# Antibody variants against the Hsp40 protein DnaJ C24

The starting design is an antibody Fv that sits on a mostly helical surface of DnaJ heat shock protein family (Hsp40) member C24. All structures and binding effects described here come from computer prediction, not laboratory measurement.

Target sequence: MAARAPRPDPYGALGAGPSAGAAELRRRYRRLVRTYHPDRQSADAPAEAVEECVRKFIEIDQAWKILGHEETKKEYDLLRLGS

Starting design: VH: EVQLVESGGGLVQPGGSLRLSCAASGFSIKYYTFNWVRQAPGKGLEWVGEILAENYGYTTHYAESVKGRFTISRDDSKNSLYLQMNSLKTEDTAVYYCARSLPISFGGRYYNFGMSPWGQGTTVTVSS VL: DIVMTQTPLSLSVTPGQPASISCKSSQSLENPLFFTFLNWVLQKPGQSPQRLIYEVSMRDSGVPDRFSGSGSGTDFTLKISRVEAEDVGVYYCMQGARLPTFGQGTKLEIK

Co-folded model of the target and the binder:
Amino acid sequence: MAARAPRPDPYGALGAGPSAGAAELRRRYRRLVRTYHPDRQSADAPAEAVEECVRKFIEIDQAWKILGHEETKKEYDLLRLGS
Amino acid sequence: EVQLVESGGGLVQPGGSLRLSCAASGFSIKYYTFNWVRQAPGKGLEWVGEILAENYGYTTHYAESVKGRFTISRDDSKNSLYLQMNSLKTEDTAVYYCARSLPISFGGRYYNFGMSPWGQGTTVTVSS
Amino acid sequence: DIVMTQTPLSLSVTPGQPASISCKSSQSLENPLFFTFLNWVLQKPGQSPQRLIYEVSMRDSGVPDRFSGSGSGTDFTLKISRVEAEDVGVYYCMQGARLPTFGQGTKLEIK
């Protein structure tokens, strides 16, 4: 039987524990968005480094799509407990 | 150097069609949203439409003035974007720019911190 | 659609003097993310547009600190503390909170 693909960890993407509250999650999200925005990169940055920064930015955005809304967070938390 | 270059502009009669291209260099388009923005002679900037990245299902959105006539597409393997313009009107006469943005998604909506970079533009003239 | 209204539409300024451009949105740009998606674009004569400021007040790389942005809700302002000849062009505000829309533009000239 093929191994199950790893689930993304939206709490980890935000640098937070699974017990983090909404205000903490929003604060971490906003800081990370500003940190990894590709327009904050040096004009001299290597293309690979900029692309990694963009991948982090997308990961952070996707984590917030789950954790930033009460209903989707609740759904994710229930799924996590059942695994 | 990060760069966008539009091409395919020209003179076309009303009712005609034209296909614009936008070639990206110095970065991969994979994770970015791209916009088409036009500027009629002596006028301001008007957003035409956008195409989102693969991780957002290549979703497209259009201004009402072009909906049903214009189609945006992309080919990530060629690092290129396209604007297919059909049923052209004299009001479509403009310089057409492609411009990059990076979306933030939440609650079924997409947000962005504007557009950078912009291409040099390609001129479309719709005239009898 | 969110309508962006700029005033003035034209501005003639003596070099070294300040300039101020107002941008008003037809709806509040507040959103659940608590970012304000209000940006400023400059189009110099004969050139393509370039982003000047994003998120109300964040200058793009290479933009001189004489440019500053402010505002919230529906009311936003771009200021140039001391206008220089290289600042001539058309300034647009634009919003990224919905489908993008631009203000009418403000043409800045040197008198």
């Amino acid at each position: 039987m093929a191994a199950r693909a790893p689930r993304p960890d939206p709490y980890g993407a935000l640098g937070a524990g699974p017990s983090a509250g909404a205000a903490e999650l929003r604060r971490r999200y906003r800081r990370l968005v500003r940190t990894y925005h590709p327009d904050r990169q040096s004009a001299d940055a290597p293309a690979e480094a900029v692309e990694e920064c963009v991948r982090k930015f997308i990961e952070i955005d996707q984590a917030w799509k789950i954790l930033g809304h009460e209903e989707t967070k609740k759904e994710y938390d229930l799924l996590r407990l059942g695994s | 150097e990060v760069q966008l270059v539009e091409s395919g502009g020209g003179l076309v009669q009303p009712g005609g069609s034209l296909r614009l291209s936008c070639a990206a260099s110095g970065f991969s388009i994979k994770y970015y949203t791209f916009n088409w923005v036009r500027q009629a002679p002596g006028k301001g900037l008007e957003w035409v439409g956008e195409i989102l990245a693969e991780n957002y299902g290549y979703t497209t959105h259009y201004a009402e003035s072009v909906k049903g006539r214009f189609t945006i597409s992309r080919d990530d393997s060629k690092n290129s974007l396209y604007l297919q313009m059909n049923s052209l009107k004299t009001e479509d006469t403009a310089v057409y720019y492609c411009a990059r943005s990076l979306p933030i998604s939440f609650g079924g909506r997409y947000y962005n911190f504007g557009m950078s970079p912009w291409g040099q533009g390609t001129t479309v003239t719709v005239s009898s | 659609d969110i309508v962006m209204t700029q005033t003035p539409l034209s501005l003639s300024v003596t070099p070294g003097q300040p300039a101020s451009i107002s941008c008003k949105s037809s709806q509040s740009l507040e959103n659940p993310l608590f970012f304000t998606f209000l940006n400023w674009v400059l189009q110099k004569p004969g050139q393509s547009p370039q982003r000047l400021i994003y998120e109300v007040s964040m200058r793009d790389s290479g933009v001189p600190d004489r440019f500053s942005g402010s505002g919230s809700g529906t009311d936003f302002t771009l200021k140039i503390s001391r206008v220089e000849a290289e600042d001539v062009g058309v300034y647009y505000c634009m919003q990224g909170a919905r489908l993008p829309t631009f203000g009418q533009g403000t043409k800045l000239e040197i008198k």

Numbering runs sequentially along each chain, not by an antibody scheme. Binder residues are marked heavy or light; all others belong to the target.

Heavy CDR-H3 lies across Pro38, Phe57, Asp61 and Trp64, while CDR-H1 rests on the helix around Val54. Light CDR-L1 covers the helix bearing Arg26, Arg30 and Arg34. Heavy Arg100 and light Arg51 form salt bridges with Asp39.

## Design 1

Heavy Leu102 in CDR-H3 rests against Pro38 and Phe57. Light Phe34 in CDR-L1 touches Arg26 and shares a backbone hydrogen bond with Arg30. Would heavy Leu102Val with light Phe34Gly make the binder better?

Probably not; predicted binding looks unchanged. Valine keeps the leucine's partners and adds His37, while glycine only grazes Arg30. Light Leu33 now meets Arg26, perhaps compensating for the missing ring.

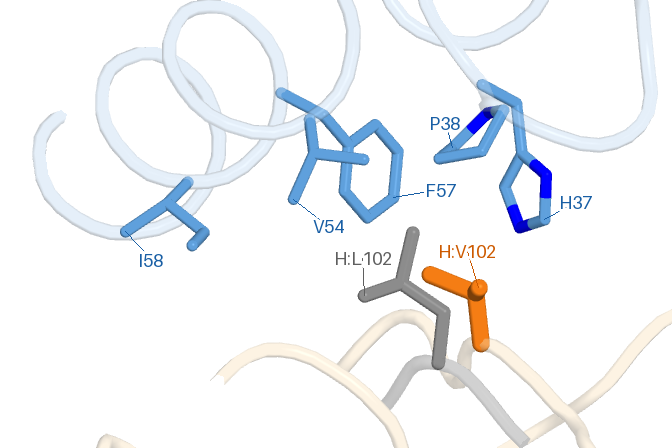
Heavy Leu102Val, with the old side chain gray, the new one orange, and target residues including Pro38 and Phe57 blue. Dashes in these pictures mark polar contacts in a single prediction; only those that persist from model to model count as bonds in the text.

## Design 2

Heavy Tyr31 in CDR-H1 lies along Val54, Arg55 and Ile58. Is heavy Tyr31His likely to hurt the interaction?

No, it is predicted to stay about the same. Histidine gives up Arg55 but still covers Val54 and Ile58, so a smaller ring seems sufficient.

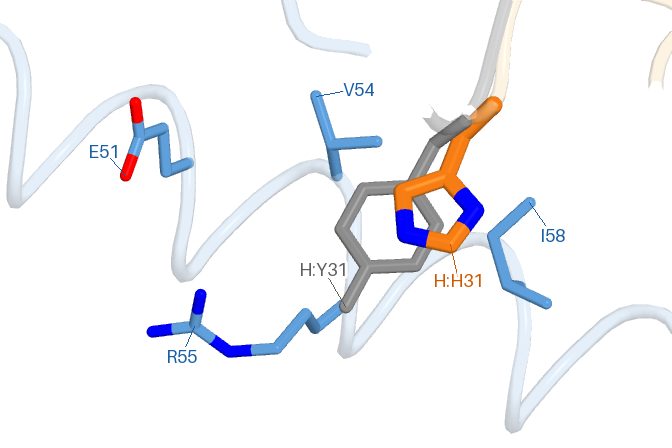
Heavy Tyr31His beside target Glu51, Val54, Arg55 and Ile58.

## Design 3

Heavy Leu102 contacts Pro38 and Phe57, and light Glu55 in CDR-L2 forms a salt bridge with Arg34. Does heavy Leu102Ile with light Glu55Trp strengthen the binder's hold?

No, predicted binding gets weaker, and the complex cannot be modelled reliably. Tryptophan cannot form the salt bridge, a plausible cost, but isoleucine's different branching may also matter.

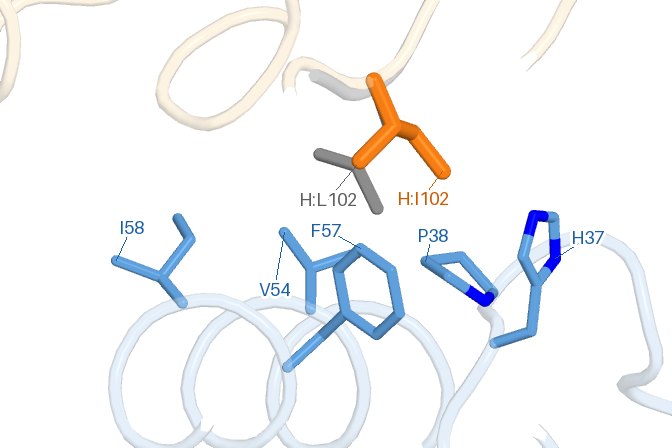
Heavy Leu102Ile near target His37, Pro38 and Phe57.

## Design 4

Light Phe35 in CDR-L1 nestles against Arg30, Val33 and Arg34. Should light Phe35Gln be considered a downgrade from the best design so far?

Yes, a large predicted downgrade, with no dependable placement on the target. Polar glutamine probably cannot replace a ring that covers valine and the hydrocarbon stems of the arginines.

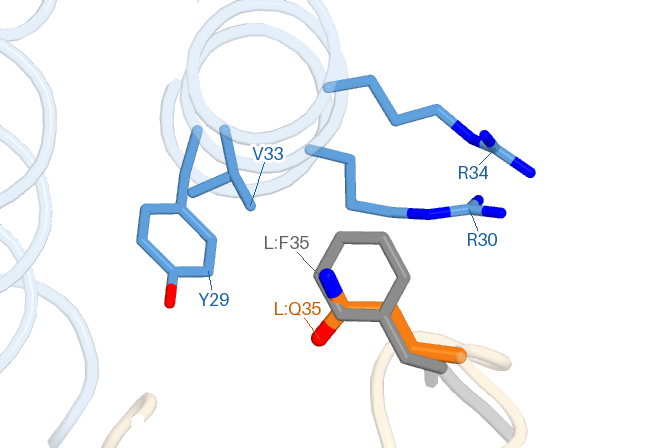
Light Phe35Gln among target Tyr29, Arg30, Val33 and Arg34.

## Design 5

Heavy Tyr31 touches Val54, Arg55 and Ile58, while light Phe35 touches Arg30, Val33 and Arg34. Which direction does binding move with heavy Tyr31Val and light Phe35Val?

Sharply downward, in the prediction. The structure is too uncertain to show new contacts. Short valines probably leave both helices poorly covered, though neither mutation can be blamed separately.

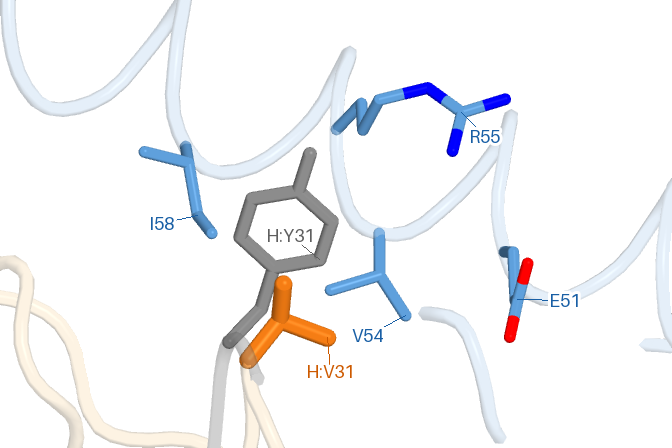
Heavy Tyr31Val with target Val54, Arg55 and Ile58.

## Design 6

Heavy Tyr32 in CDR-H1 leans on Val54. Would heavy Tyr32Met give a stronger or weaker binder?

Weaker, as computed, and without a trustworthy binding geometry. Methionine is hydrophobic but flexible, which suggests that the ring's firm shape matters.

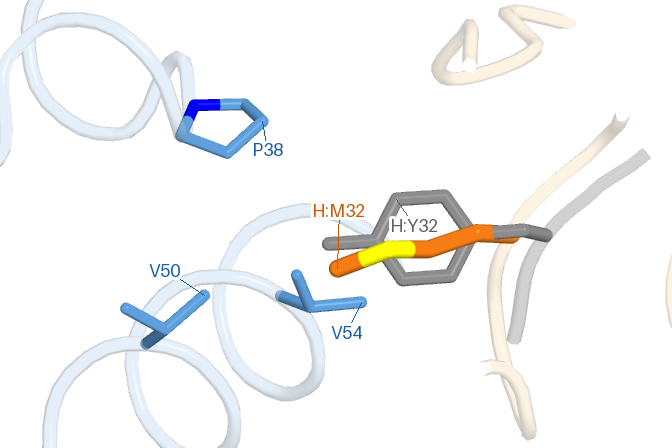
Heavy Tyr32Met near target Pro38, Val50 and Val54.

## Design 7

Heavy Ser105 in CDR-H3 makes backbone and side-chain hydrogen bonds to Asp61. Would heavy Ser105Asn make the binder better?

Probably not; the prediction is essentially unchanged. Only the backbone bond remains, so the bond from the serine hydroxyl appears dispensable.

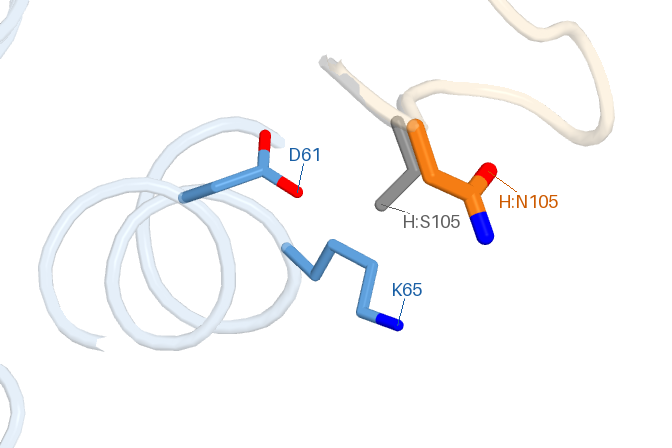
Heavy Ser105Asn beside target Asp61 and Lys65.

## Design 8

Heavy Tyr32 sets its ring against Val54. Is heavy Tyr32Ser likely to hurt the interaction?

Yes, it is predicted to hurt badly, and no reliable arrangement emerges. Serine's larger penalty than methionine's fits a need for hydrophobic bulk as well as shape.

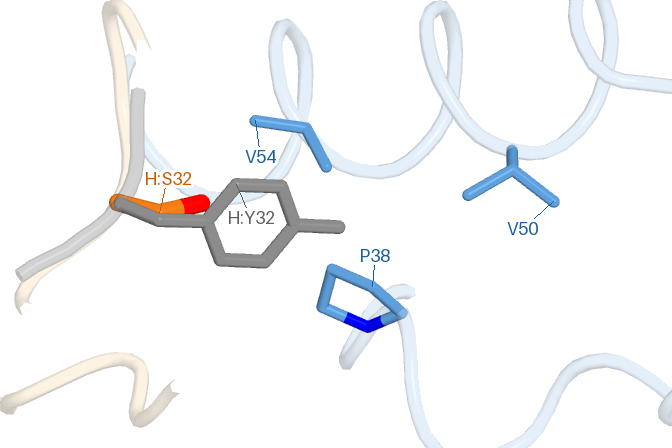
Heavy Tyr32Ser with target Pro38, Val50 and Val54.

## Design 9

Light Phe34 contacts Arg26 and Arg30, and neighboring light Phe35 covers Arg30, Val33 and Arg34. Do light Phe34Val and light Phe35Met strengthen the binder's hold?

No, modelled binding gets far weaker, and the new contacts are uncertain. Design 4 makes the loss of light Phe35 the likelier cause, but this pair does not isolate it.

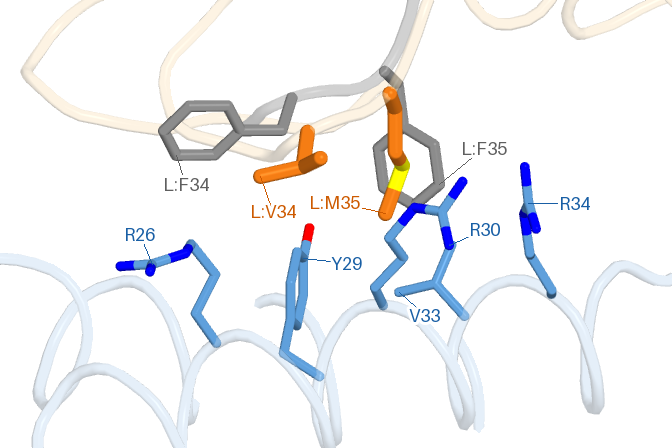
Light Phe34Val and Phe35Met along target Arg26, Arg30, Val33 and Arg34.

## Design 10

Heavy Leu102 occupies the nonpolar patch formed by Pro38 and Phe57. Is heavy Leu102Arg a downgrade from the best design so far?

Yes, a severe one by prediction, leaving no credible model of the complex. A site that accepts leucine or valine probably has trouble burying a long, charged side chain.

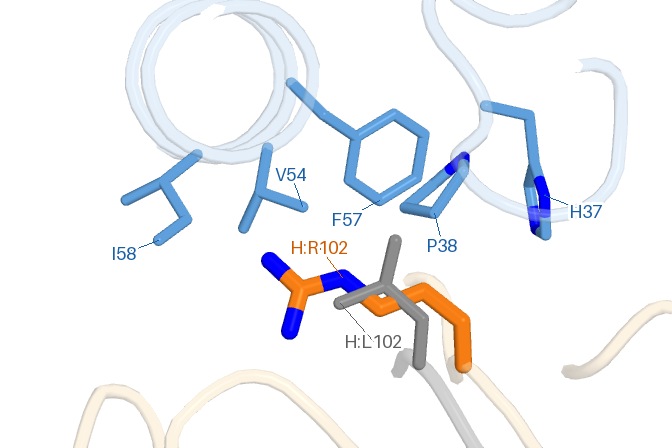
Heavy Leu102Arg near target Pro38, Val54 and Phe57.

## Design 11

Heavy Phe106 in CDR-H3 lies against Trp64, Gly68 and His69. Which direction does binding move with heavy Phe106Asp?

Upward, according to the prediction. Aspartate forms hydrogen bonds with Trp64 and His69. Both have ring NH groups that can donate to a carboxylate, which may explain why a polar partner suits this aromatic patch. This variant replaces the start as the best design so far.

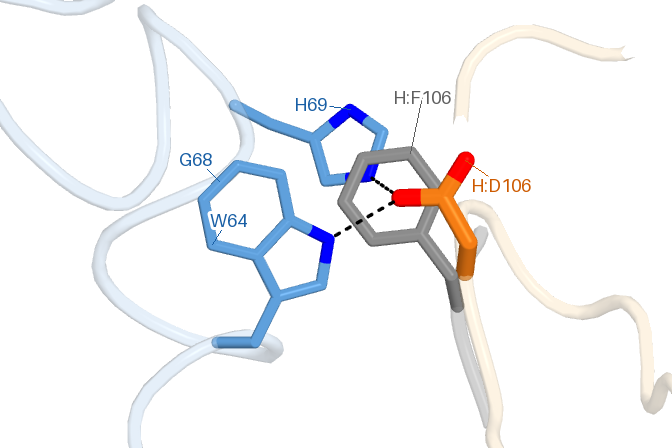
Heavy Phe106Asp beside target Trp64, Gly68 and His69.

## Design 12

Light Phe34 still touches Arg26 and has its backbone bond to Arg30. Would adding only light Phe34Gly give a stronger or weaker binder?

Neither; computed binding is comparable, and the mutation is not kept. Glycine just brushes Arg30 and Arg34, and heavy Asp106 loses its bond to His69. The light Phe34 ring seems to contribute little overall.

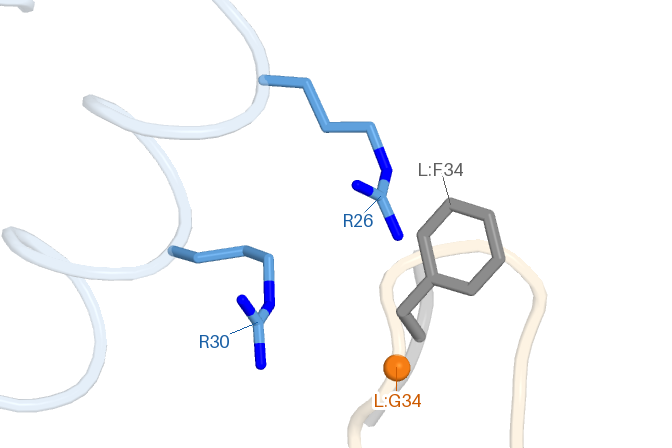
Light Phe34Gly with target Arg26 and Arg30.

## Design 13

Light Phe35 covers Arg30, Val33 and Arg34, while light Ser61 in CDR-L2 scarcely reaches Ala43. Would light Phe35Asp with light Ser61Val make the binder better?

Probably not; it is predicted to be worse. Aspartate forms salt bridges with Arg30 and Arg34, and valine settles against Ala43. However, heavy Phe113 leaves Val33, and heavy Asp106 and Gly107 lose their bonds to His69. The new charge pairs apparently do not repay what the two mutations cost.

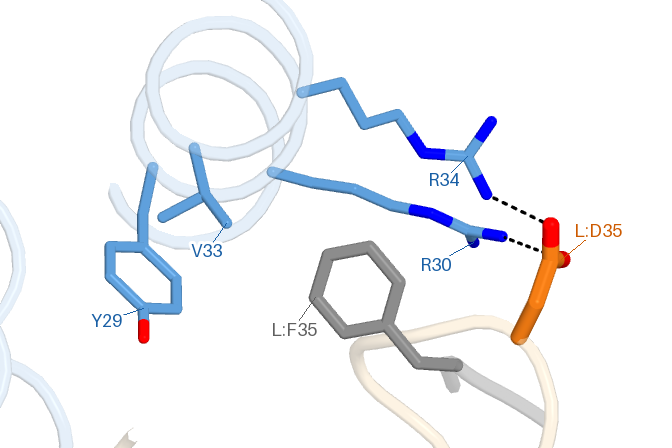
Light Phe35Asp among target Tyr29, Arg30, Val33 and Arg34.

## Design 14

Light Leu33 in CDR-L1 touches Tyr29 and Trp64 and has a backbone hydrogen bond to Arg30. Is light Leu33Ala likely to hurt the interaction?

No, it is expected to help. Alanine keeps those contacts, light Phe35 reaches Tyr29, and heavy Ile104 meets Asp61. The starting salt bridge from heavy Arg100 to Asp39 also reappears. A smaller side chain may let the loops seat more closely. The mutation is carried forward with heavy Phe106Asp.

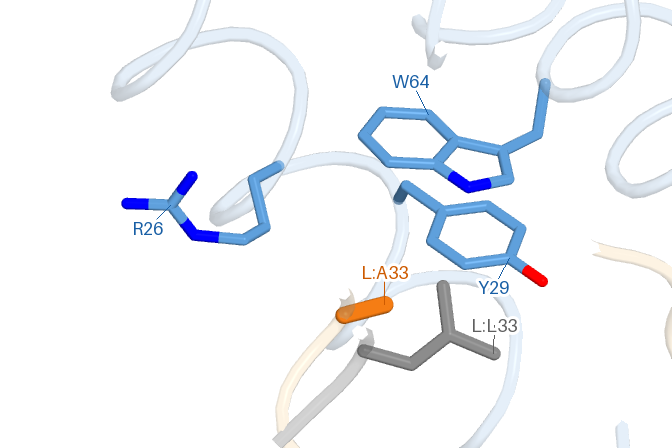
Light Leu33Ala near target Arg26, Tyr29 and Trp64.

## Design 15

Light Ala33 contacts Tyr29, Arg30 and Trp64, while light Ser61 skims Gln41, Ser42 and Ala43. Do light Ala33Tyr and light Ser61Arg strengthen the binder's hold?

No, predicted binding weakens. Tyrosine touches Arg26 and Trp64 but loses Tyr29 and the backbone bond to Arg30. Arginine lies against Gln41 and Ala43, and the heavy Arg100 salt bridge disappears. The bulky tyrosine may displace CDR-L1, although either mutation could contribute.

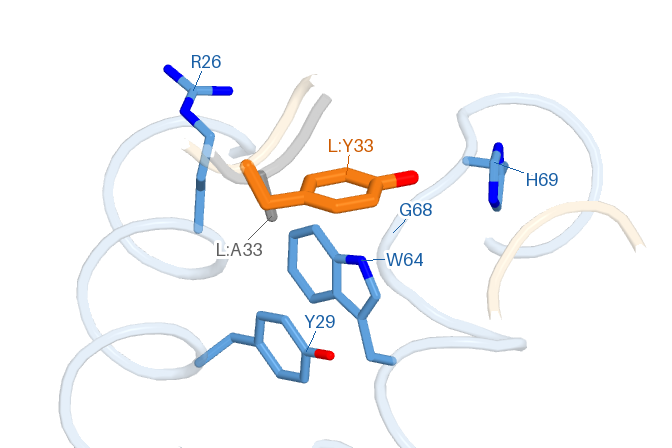
Light Ala33Tyr with target Arg26, Tyr29, Trp64 and His69.

## Design 16

Light Ala33 fits against Tyr29 and Trp64, with its backbone bonded to Arg30. Should light Ala33Val be considered a downgrade from the best design so far?

Yes, it is a predicted downgrade. Valine keeps Tyr29 and Trp64 and adds Arg26, but the backbone bond is gone. Heavy Arg100, Ile104 and Phe113 also lose contact with Asp39, Asp61 and Val33, respectively. Even modest branched bulk here seems to disturb how the antibody sits.

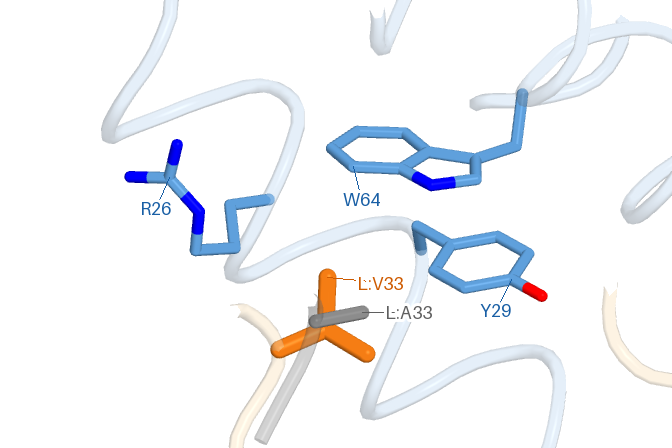
Light Ala33Val beside target Arg26, Tyr29 and Trp64.

## Design 17

Heavy Pro103 in CDR-H3 only grazes Phe57, and light Phe34 contacts Arg26 and Arg30. Which direction does binding move with heavy Pro103Thr and light Phe34Gly?

Upward, as modelled, so both mutations are kept. Threonine makes faint contact with Phe57 and Asp61, as glycine does with Arg30 and Arg34. Heavy Tyr32 gains Pro38, heavy Asn55 gains Ile58 and heavy Leu102 gains His37, while light Ala33 loses Trp64.

The new residues' own contacts do not explain the gain; more flexible loops may help their neighbors settle. Glycine alone is neutral in Design 12, but that design lacks light Ala33, so threonine cannot take sole credit.

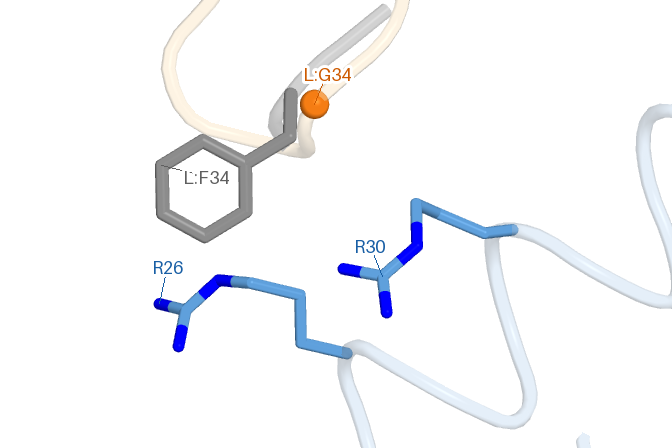
Light Phe34Gly near target Arg26 and Arg30.

## The best design overall

Design 17 ranks highest and is predicted to bind far better than the start, with a confidently modelled interface. It carries heavy Pro103Thr and Phe106Asp, plus light Leu33Ala and Phe34Gly.

Final sequence: VH: EVQLVESGGGLVQPGGSLRLSCAASGFSIKYYTFNWVRQAPGKGLEWVGEILAENYGYTTHYAESVKGRFTISRDDSKNSLYLQMNSLKTEDTAVYYCARSLTISDGGRYYNFGMSPWGQGTTVTVSS VL: DIVMTQTPLSLSVTPGQPASISCKSSQSLENPAGFTFLNWVLQKPGQSPQRLIYEVSMRDSGVPDRFSGSGSGTDFTLKISRVEAEDVGVYYCMQGARLPTFGQGTKLEIK

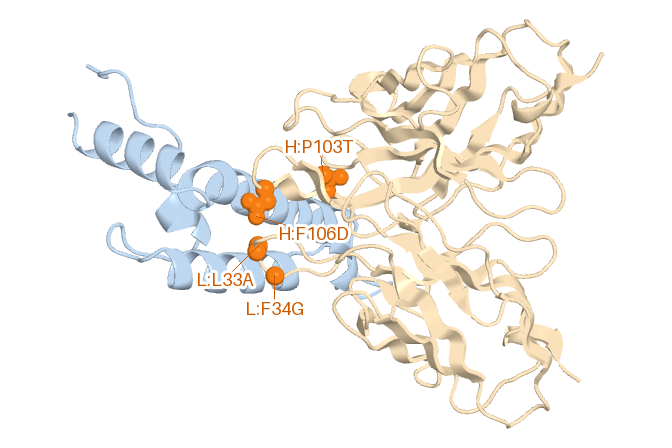
The final complex, with the target pale blue, the binder pale orange, and side chains that differ from the start as orange spheres.

## What this target wants from a binder

The predictions favor aromatic rings at light 35, over Val33 and its neighboring arginines, and at heavy 32, against Val54. They favor a moderately sized nonpolar residue at heavy 102, on Pro38 and Phe57. Around this core, the preferred design has aspartate at heavy 106 to accept hydrogen bonds from Trp64 and His69. It also keeps salt bridges from heavy Arg100 and light Arg51 to Asp39, and from light Glu55 to Arg34.

Alanine does best among the residues tried at light 33, and threonine at heavy 103 is favored together with glycine at light 34. Histidine at heavy 31 and asparagine at heavy 105 appear tolerated.

The predictions argue against removing the rings at light 35 or heavy 32, placing arginine at heavy 102, or enlarging light Ala33. They also caution against judging a mutation by its new contacts alone, since a local gain can come with losses elsewhere in the interface.